# A minibinder for a flavin reductase family protein

The target is a flavin reductase family protein from Fournierella sp.

Target sequence: MDRTALQKLDYGLYVLTAVDGGRGVGCVVSAVTPLATADPQLTVSLHRENFTARAVQRGKTFALSVLAESAPLKLIERFGLCSCAEMDKFEGLQVAELRAMPCPAEHVSAILICRVKDVTEAGERLLVLAGVTDAAVLSGEPPLRDKAYRLEQKGPVPPRASPLLKKGSLLFENR

Starting binder sequence: SALERIKRRIKEAARRGGSFSTDLRATPENLAMVRRAIEEARAESAAAGEATTIILRKLDGTISVEVYPARN

A model of the two together, with the target as the first chain:
């Protein structure tokens, strides 16, 4: 099997956030798939050991922030490379709250509020089925695509700047 | 009260959309009060109901509210 064929799949780039013990937690995800149903639904792939994935399973509610093309590397690094459970990823961040779910306020095209409907295990990953319970469009900026971000990472970015790019078959995976 | 003022402004903004600053610092107490104002405005006004999108923003340590009317 030529695994480079998987790189032809086109993914978005999102910050997934949840509330755990009264505080915001979050990670970067790319494997989000909408479902065309009467009730809006989607799936998200998460590593089962991810701290935010555990918060999603406990709280059953999460937000997806669709990153805009303007999203700076530092925003992606904040949610993607900082795998420390003790780190407050929202400290010093401009925040937008929809349905009490904290999200980045800047460089976000849209927010989707999601309620977990089902969780299926697939090896070390979880496939989360969720209903979309609220949504907002925050800007007309085009959404950032995973492929576009990965192509920029091949430019003058420090070697091995994102260890998250080396975990699994997906762009980001947090501890 | 600040709670009733914020609720009234949310209900007014629900008709045509809009945003406003609460002029409150983003303390835990003030955030809780603004969240409460949002929930009470939804319960008390059809215009601010479940179809209306209401975003609480923390910008430079100050709380503002942005209201999008229902699109359906």
């Amino acid at each position: 099997m030529d695994r480079t064929a998987l790189q032809k799949l086109d993914y978005g780039l999102y910050v997934l956030t949840a509330v755990d013990g009264g505080r915001g937690v979050g990670c970067v995800v790319s494997a989000v798939t909408p479902l065309a149903t009467a009730d809006p639904q989607l799936t998200v792939s998460l590593h089962r050991e991810n701290f935010t994935a555990r918060a999603v399973q406990r709280g059953k509610t999460f937000a997806l922030s669709v990153l805009a093309e303007s999203a700076p590397l530092k925003l992606i690094e904040r949610f993607g490379l900082c795998s420390c459970a003790e780190m407050d990823k929202f400290e010093g961040l401009q925040v937008a709250e929809l349905r009490a779910m904290p999200c980045p306020a800047e460089h976000v095209s849209a927010i989707l509020i999601c309620r977990v409907k089902d969780v299926t295990e697939a090896g070390e990953r979880l496939l989360v089925l969720a209903g979309v319970t609220d949504a907002a469009v925050l800007s007309g900026e085009p959404p950032l695509r995973d492929k576009a971000y990965r192509l920029e990472q091949k430019g003058p970015v420090p070697p091995r700047a994102s260890p998250l790019l080396k975990k699994g078959s997906l762009l980001f995976e947090n501890r | 009260s600040a709670l009733e003022r914020i609720k009234r402004r949310i209900k007014e903004a629900a008709r045509r959309g809009g945003s406003f600053s609460t002029d409150l610092r983003a303390t835990p107490e003030n955030l809780a009060m603004v969240r409460r104002a949002i929930e009470e405005a939804r319960a008390e006004s059809a215009a601010a109901g479940e179809a209306t999108t209401i975003i609480l923003r923390k910008l430079d340590g100050t709380i503002s509210v942005e209201v999008y009317p229902a699109r359906n």

Every structure and every outcome that follows is a computed prediction, and none has been measured.

## Design 1: position 54

We begin with I to K at position 54, in the binder's second strand, where the isoleucine only grazes the target's E97 and L98.

The swap is predicted to be harmless but no gain, so the starting sequence remains our baseline. The binder shifts: K54 rests against the target's A96, and binder T52 meets the target's L98 and D134. Meanwhile, binder I55 leaves A96 and binder E50 lets go of the target's R99. These gains and losses seem to cancel.

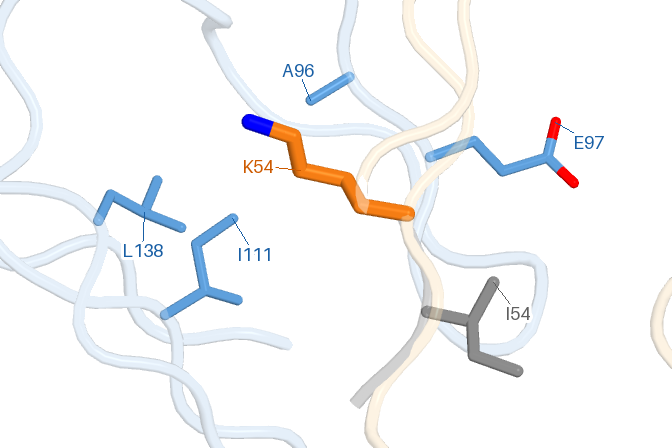
I to K at position 54 near A96 and E97, with the old binder laid onto the new pose, the old side chain gray, the new one orange and target residues blue. Here and below, any dashes link polar atoms that lie close in one sampled model; the text follows the consensus of the predictions, so the two can differ.

## Design 2: position 58

Further along that strand, take K to R at position 58. The lysine makes a backbone hydrogen bond with the target's V95.

This design scores above the baseline and replaces it. R58 keeps the backbone bond, lies against V95 and forms a salt bridge with the target's E97. Both residues are positive, so the advantage probably comes from arginine's longer reach and broad charged tip.

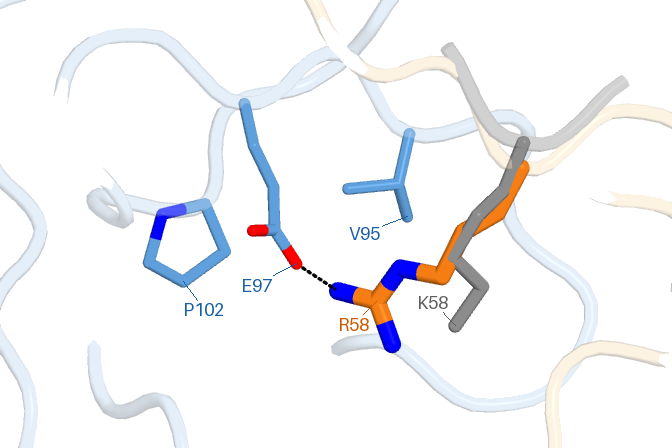
K to R at position 58, with the target's V95, E97 and P102.

## Design 3: position 54

Now consider I to R at position 54, where the isoleucine still just brushes the target's E97 and L98.

The swap is predicted to be very harmful, and we drop it. The binder can no longer be placed reliably, so there are no new contacts to read. Isoleucine's branched, nonpolar side chain may help support the strand, though lysine was tolerated here in the starting sequence.

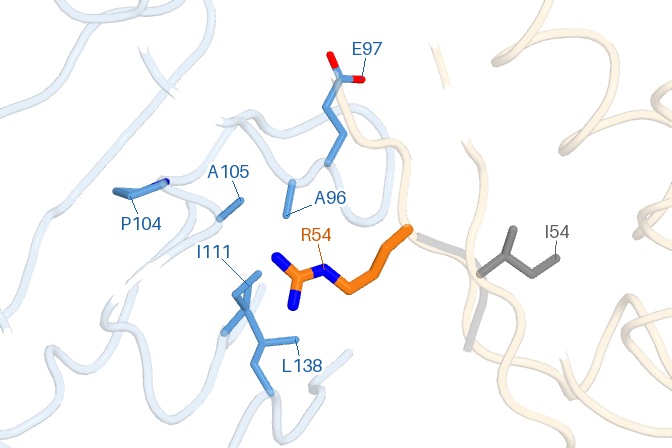
I to R at position 54, laid onto the earlier pose near the target's A96, E97 and L138.

## Design 4: position 50

In the binder's third helix, we have E to M at position 50. The glutamate forms a salt bridge with the target's R99, and its backbone makes a hydrogen bond to that residue.

The change is predicted to be helpful, and M50 joins R58 in the baseline. Yet methionine makes no lasting contact with the target. Instead, binder Y68 gains a hydrogen bond to the backbone of the target's V137. The benefit may be indirect, since an exposed salt bridge can be worth less than a better fit elsewhere.

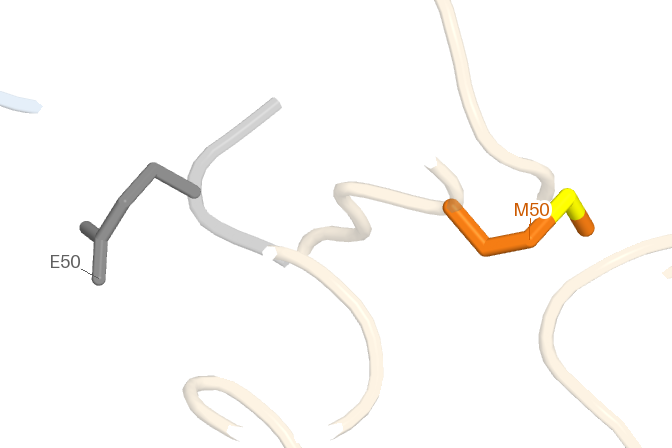
E to M at position 50, with the old binder laid onto the new pose and no target residue near enough to draw.

## Design 5: position 42

Next comes R to K at position 42, in the binder's second helix. The arginine lies against the target's R99, although both are positive.

The result scores below the baseline, so arginine stays. K42 finds a salt bridge with the target's D134, but it remains near R99's charge without resting against it, and binder Y68 loses its bond to the target's V137. Arginines can stack their flat tips, which may explain why lysine is a poorer neighbor for R99.

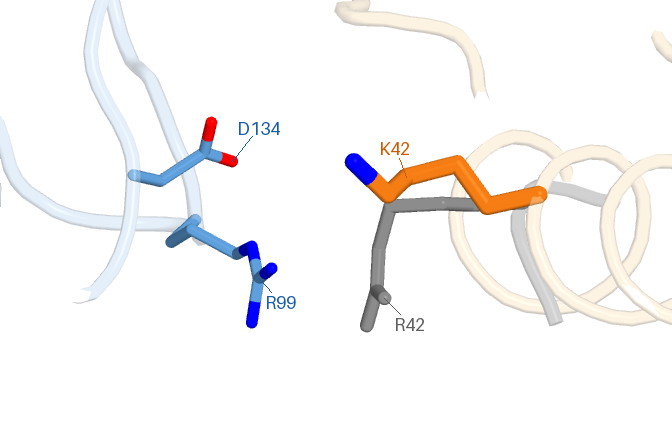
R to K at position 42, with the target's R99 and D134.

## Design 6: position 56

Back on the second strand, the swap is L to A at position 56. The leucine sits against the target's E97, and their backbones are hydrogen bonded.

This design scores far below the baseline and is set aside, with no dependable binding arrangement predicted. Alanine can make the same backbone bond, so the likely problem is the missing side-chain bulk, either against E97 or within the binder.

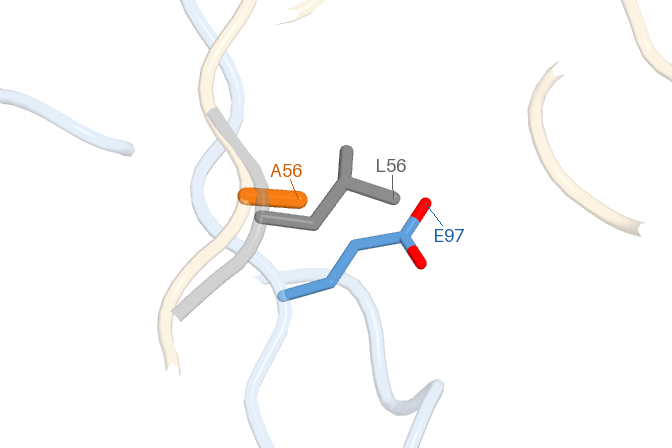
L to A at position 56, laid onto the earlier pose beside the target's E97.

## Design 7: position 58

Here we try R to W at position 58. The arginine has a backbone bond and side-chain contact with the target's V95, plus the salt bridge to E97.

Tryptophan is predicted to be harmful, and we keep R58. W58 holds the backbone bond and covers both V95 and E97, while binder T53 picks up the target's L98 and D134. But the salt bridge is gone, and binder L56 no longer rests on E97. A large ring apparently cannot replace a positive charge here.

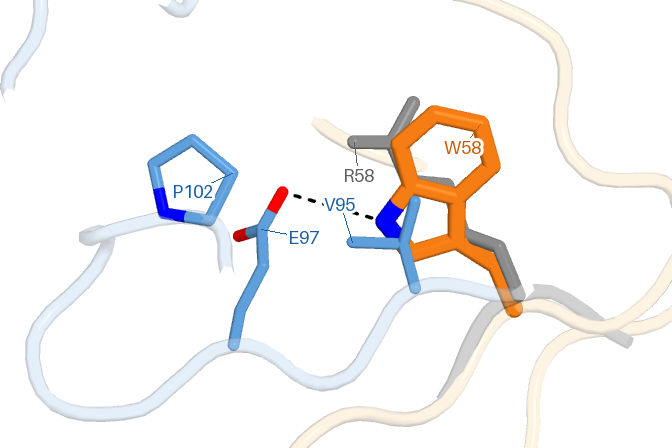
R to W at position 58, with the target's V95, E97 and P102.

## Design 8: positions 39 and 58

Two swaps arrive together: E to V at position 39 and R to L at position 58. The glutamate, in the second helix, skims the target's R99, while the arginine engages its V95 and E97.

Together they score below the baseline, and neither is kept. V39 has no persistent target contact, and L58 retains only the backbone bond to V95. Binder T53 gains the target's L98 and D134, but binder D60 and Y68 lose their hydrogen bonds to it. The missing salt bridge is a plausible cause, though we cannot separate the two swaps.

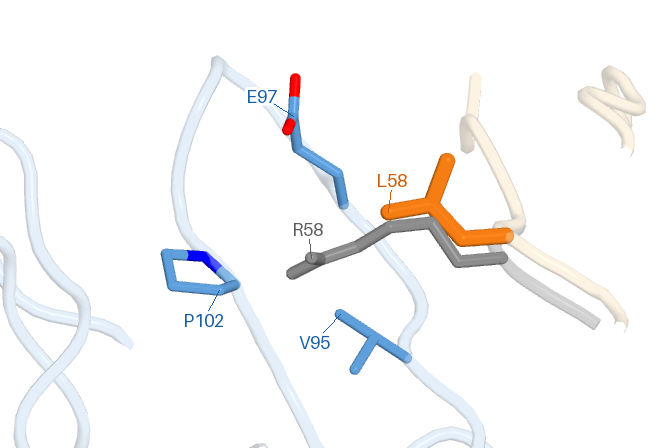
R to L at position 58, with the target's V95, E97 and P102.

## Design 9: position 60

In the loop after the second strand, take D to T at position 60. The aspartate hydrogen bonds to the target's Q94 through both backbone and side chain.

The design scores level with the baseline, which stays as it is. T60 makes no regular contact with the target, so those bonds seem to add little, perhaps because water can satisfy these groups equally well.

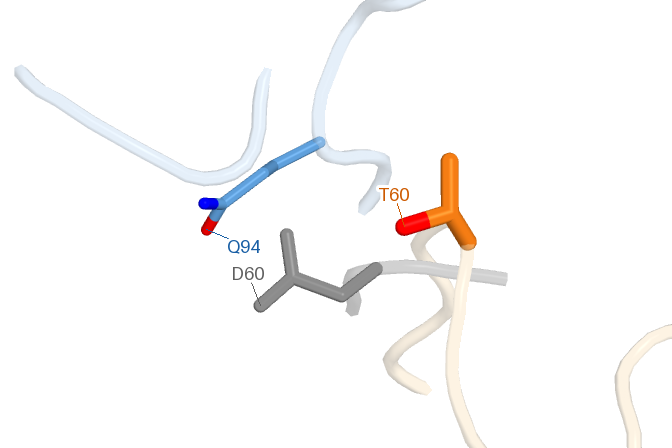
D to T at position 60, with the target's Q94.

## Design 10: position 56

Now we have L to R at position 56, replacing the leucine that lies against the target's E97 and pairs with its backbone.

This swap is predicted to be harmless without being helpful, so leucine stays. The binder moves, leaving R56 only faintly touching the target's Q94, V95 and A105. Binder R58 loses its backbone bond to V95, and binder R42 and I55 lose contacts too, but binder T52 gains the target's L98 and D134. Unlike alanine, arginine may supply enough bulk to support an alternative fit.

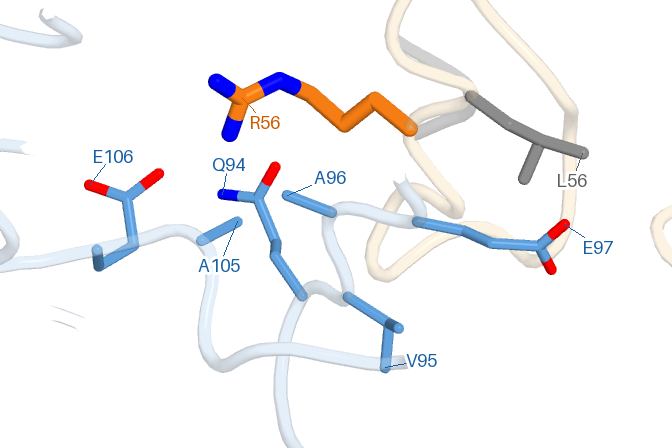
L to R at position 56, with the target's Q94 through E97, A105 and E106.

## Design 11: position 59

Consider L to N at position 59, in the binder's loop. The leucine leans on the target's Q94.

Asparagine scores above the baseline and is carried forward with M50 and R58. N59 still rests against Q94 and adds a hydrogen bond to it, while binder D60 gives up its own bonds there. Binder Y68 also settles against the target's A136. An amide probably suits the polar glutamine better than leucine does.

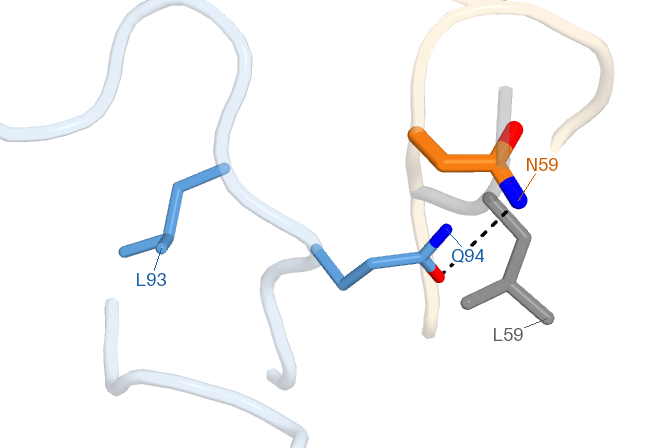
L to N at position 59, with the target's L93 and Q94.

## Design 12: position 58

The next swap is R to E at position 58, where the arginine contacts the target's V95 and forms a salt bridge with its E97.

The prediction is that this is severely harmful, and the baseline stands. E58 puts a negative charge beside E97 and loses the backbone bond to V95. Binder I55, L56 and N59 all lose side-chain contact, although binder T53 gains some. Repulsion likely loosens the strand, consistent with arginine outscoring every alternative tried here.

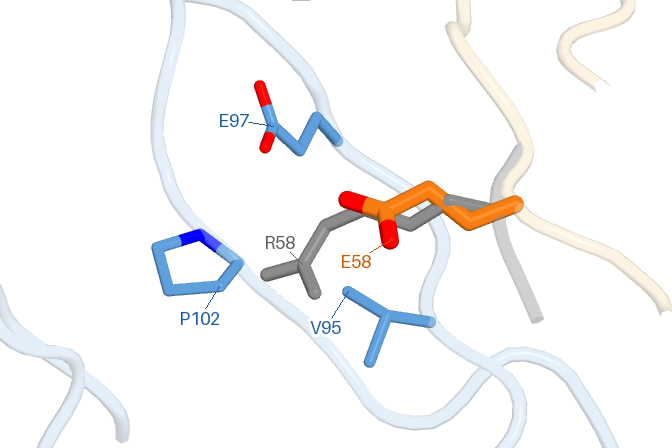
R to E at position 58, with the target's V95, E97 and P102.

## Design 13: position 54

We return to I to K at position 54, now with M50, R58 and N59 in the binder. The isoleucine makes only glancing contact with the target's E97 and L98.

The design falls far below the baseline and is discarded. No trustworthy placement emerges, so contacts cannot explain the result. The same swap was harmless in design 1, which suggests that the intervening changes leave the binder less able to accommodate it.

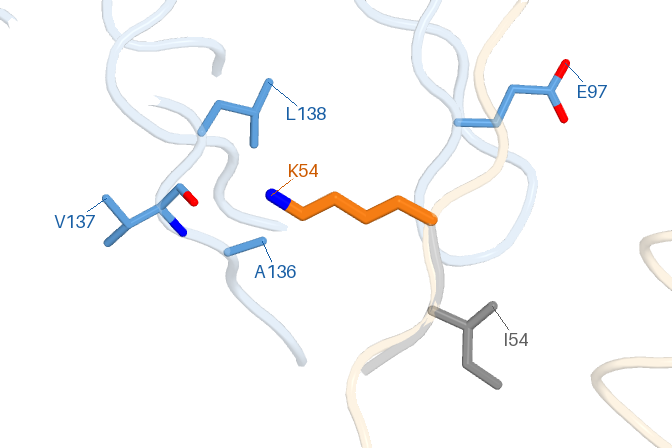
I to K at position 54, laid onto the earlier pose near the target's E97, A136, V137 and L138.

## Design 14: position 54

At the same site, take I to W at position 54, again replacing a residue that hardly reaches the target's E97 and L98.

This is predicted to be harmful, and isoleucine stays. W54 merely skims the target's E97, L98 and R99. Binder I55 comes away from the target's A96, and binder Y68 from its A136 and V137. The bulky ring may disturb neighboring contacts, so being nonpolar does not seem sufficient here.

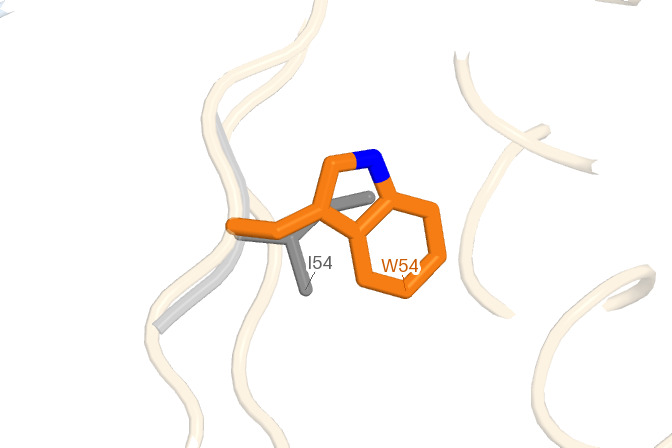
I to W at position 54, with no target residue near enough to draw.

## Design 15: position 60

In the loop, we try D to H at position 60. In this baseline, the aspartate only brushes the target's G92.

Histidine is predicted to be harmless, with no advantage, and is not adopted. H60 has just a light touch on the target's Q94. As with threonine, the position seems too peripheral to matter much.

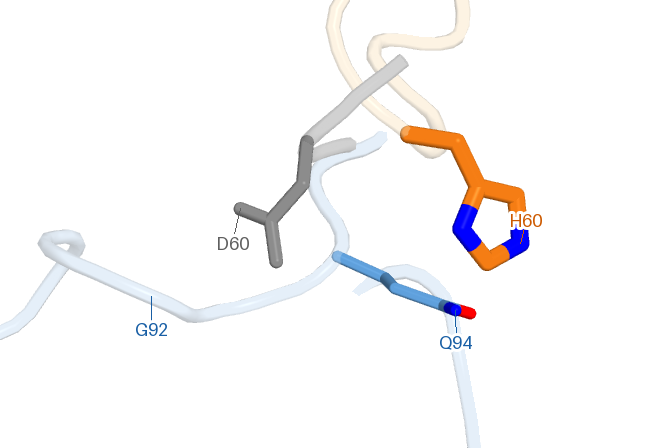
D to H at position 60, with the target's G92 and Q94.

## Design 16: positions 59 and 64

This design combines N to K at position 59 with S to G at position 64. The asparagine rests on the target's Q94 and hydrogen bonds to it. The serine, in the binder's third strand, has no stable target contact.

The pair is predicted to be helpful and becomes the baseline. K59 lies along the target's L93 and Q94 and forms a salt bridge with its E106, while G64 makes no lasting contact.

The binder also slides, so that its I55 replaces L56 as the backbone partner of the target's E97. Binder T52 gains the target's L98 and D134, while binder R42 and I55 stop resting on its R99 and A96, respectively. Lysine's reach and charge offer a plausible explanation, but glycine may help the rearrangement, so neither swap gets sole credit.

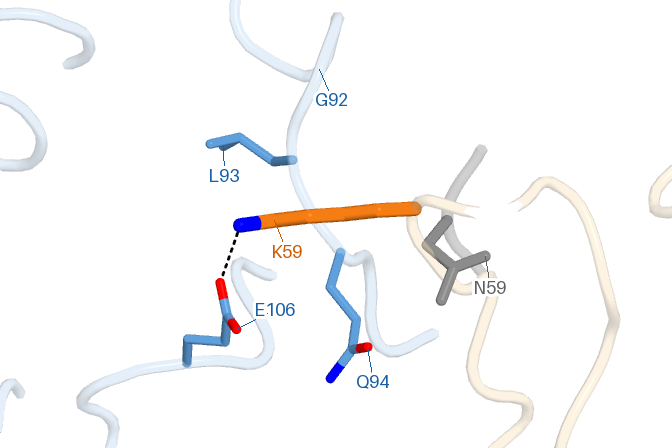
N to K at position 59, with the target's G92, L93, Q94 and E106.

## Design 17: position 55

Now take I to R at position 55. This isoleucine lies against the target's E97 and pairs with its backbone.

The design scores far below the baseline, and we keep isoleucine. The binder shifts again, with R55 touching the target's A96 and L138 and hydrogen bonding to the backbone of its A105. The pairing with E97 disappears, as do binder T52's contacts with the target's L98 and D134, though binder T53 reaches L98. The new contacts apparently cannot make up for those anchors.

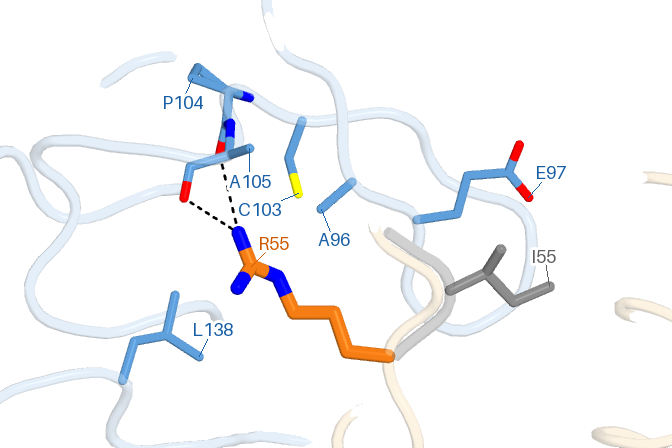
I to R at position 55, with the target's A96, E97, A105 and L138 among the residues drawn.

## What this target wants from a binder

The best overall is design 16, which carries M50, R58, K59 and G64. It scores far above the starting binder, and its interface is predicted with confidence.

Final binder sequence: SALERIKRRIKEAARRGGSFSTDLRATPENLAMVRRAIEEARAESAAAGMATTIILRRKDGTIGVEVYPARN

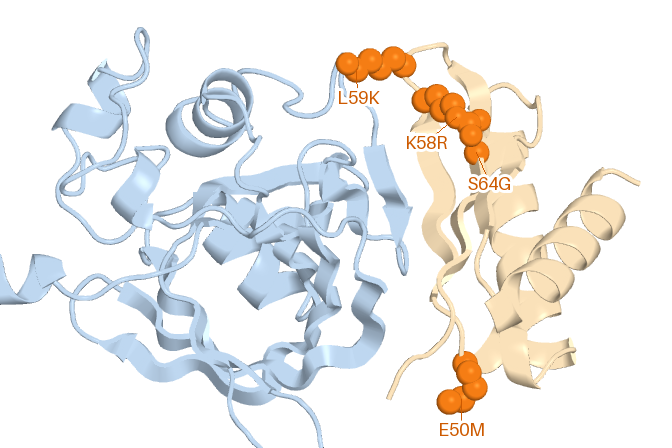
The whole final complex, with the target pale blue, the binder pale orange and side chains that differ from the start as orange spheres.

The predictions favor a binder strand paired with the target's strand from V95 to L98. In the final arrangement, binder I55 and R57 make the backbone bonds, to the target's E97 and V95. Branched nonpolar side chains suit this stretch, with binder I54 against the target's A96 and L98, and I55 against E97. Binder L56 rests on the target's Q94.

At one end, the small, polar T52 of the binder hydrogen bonds to the target's D134 and the backbone of A135, and nearby the binder's aromatic Y68 covers the target's A136 and L138. At the other end, a long positive side chain at binder position 59 reaches the target's E106. Binder R35 supplies a positive partner for the target's E97. Arginine is also favored at binder positions 42 and 58, although those comparisons precede the final shift, after which R58 is no longer among the main contacts.

The predictions argue against a negative charge facing E97, against shrinking binder position 56 to alanine, and against arginine at position 55. Charged or bulky replacements at position 54 are risky, while position 60 is forgiving. Because this strand can slide, they favor judging each swap by the whole interface it produces, since a new salt bridge or hydrogen bond can come with larger losses elsewhere.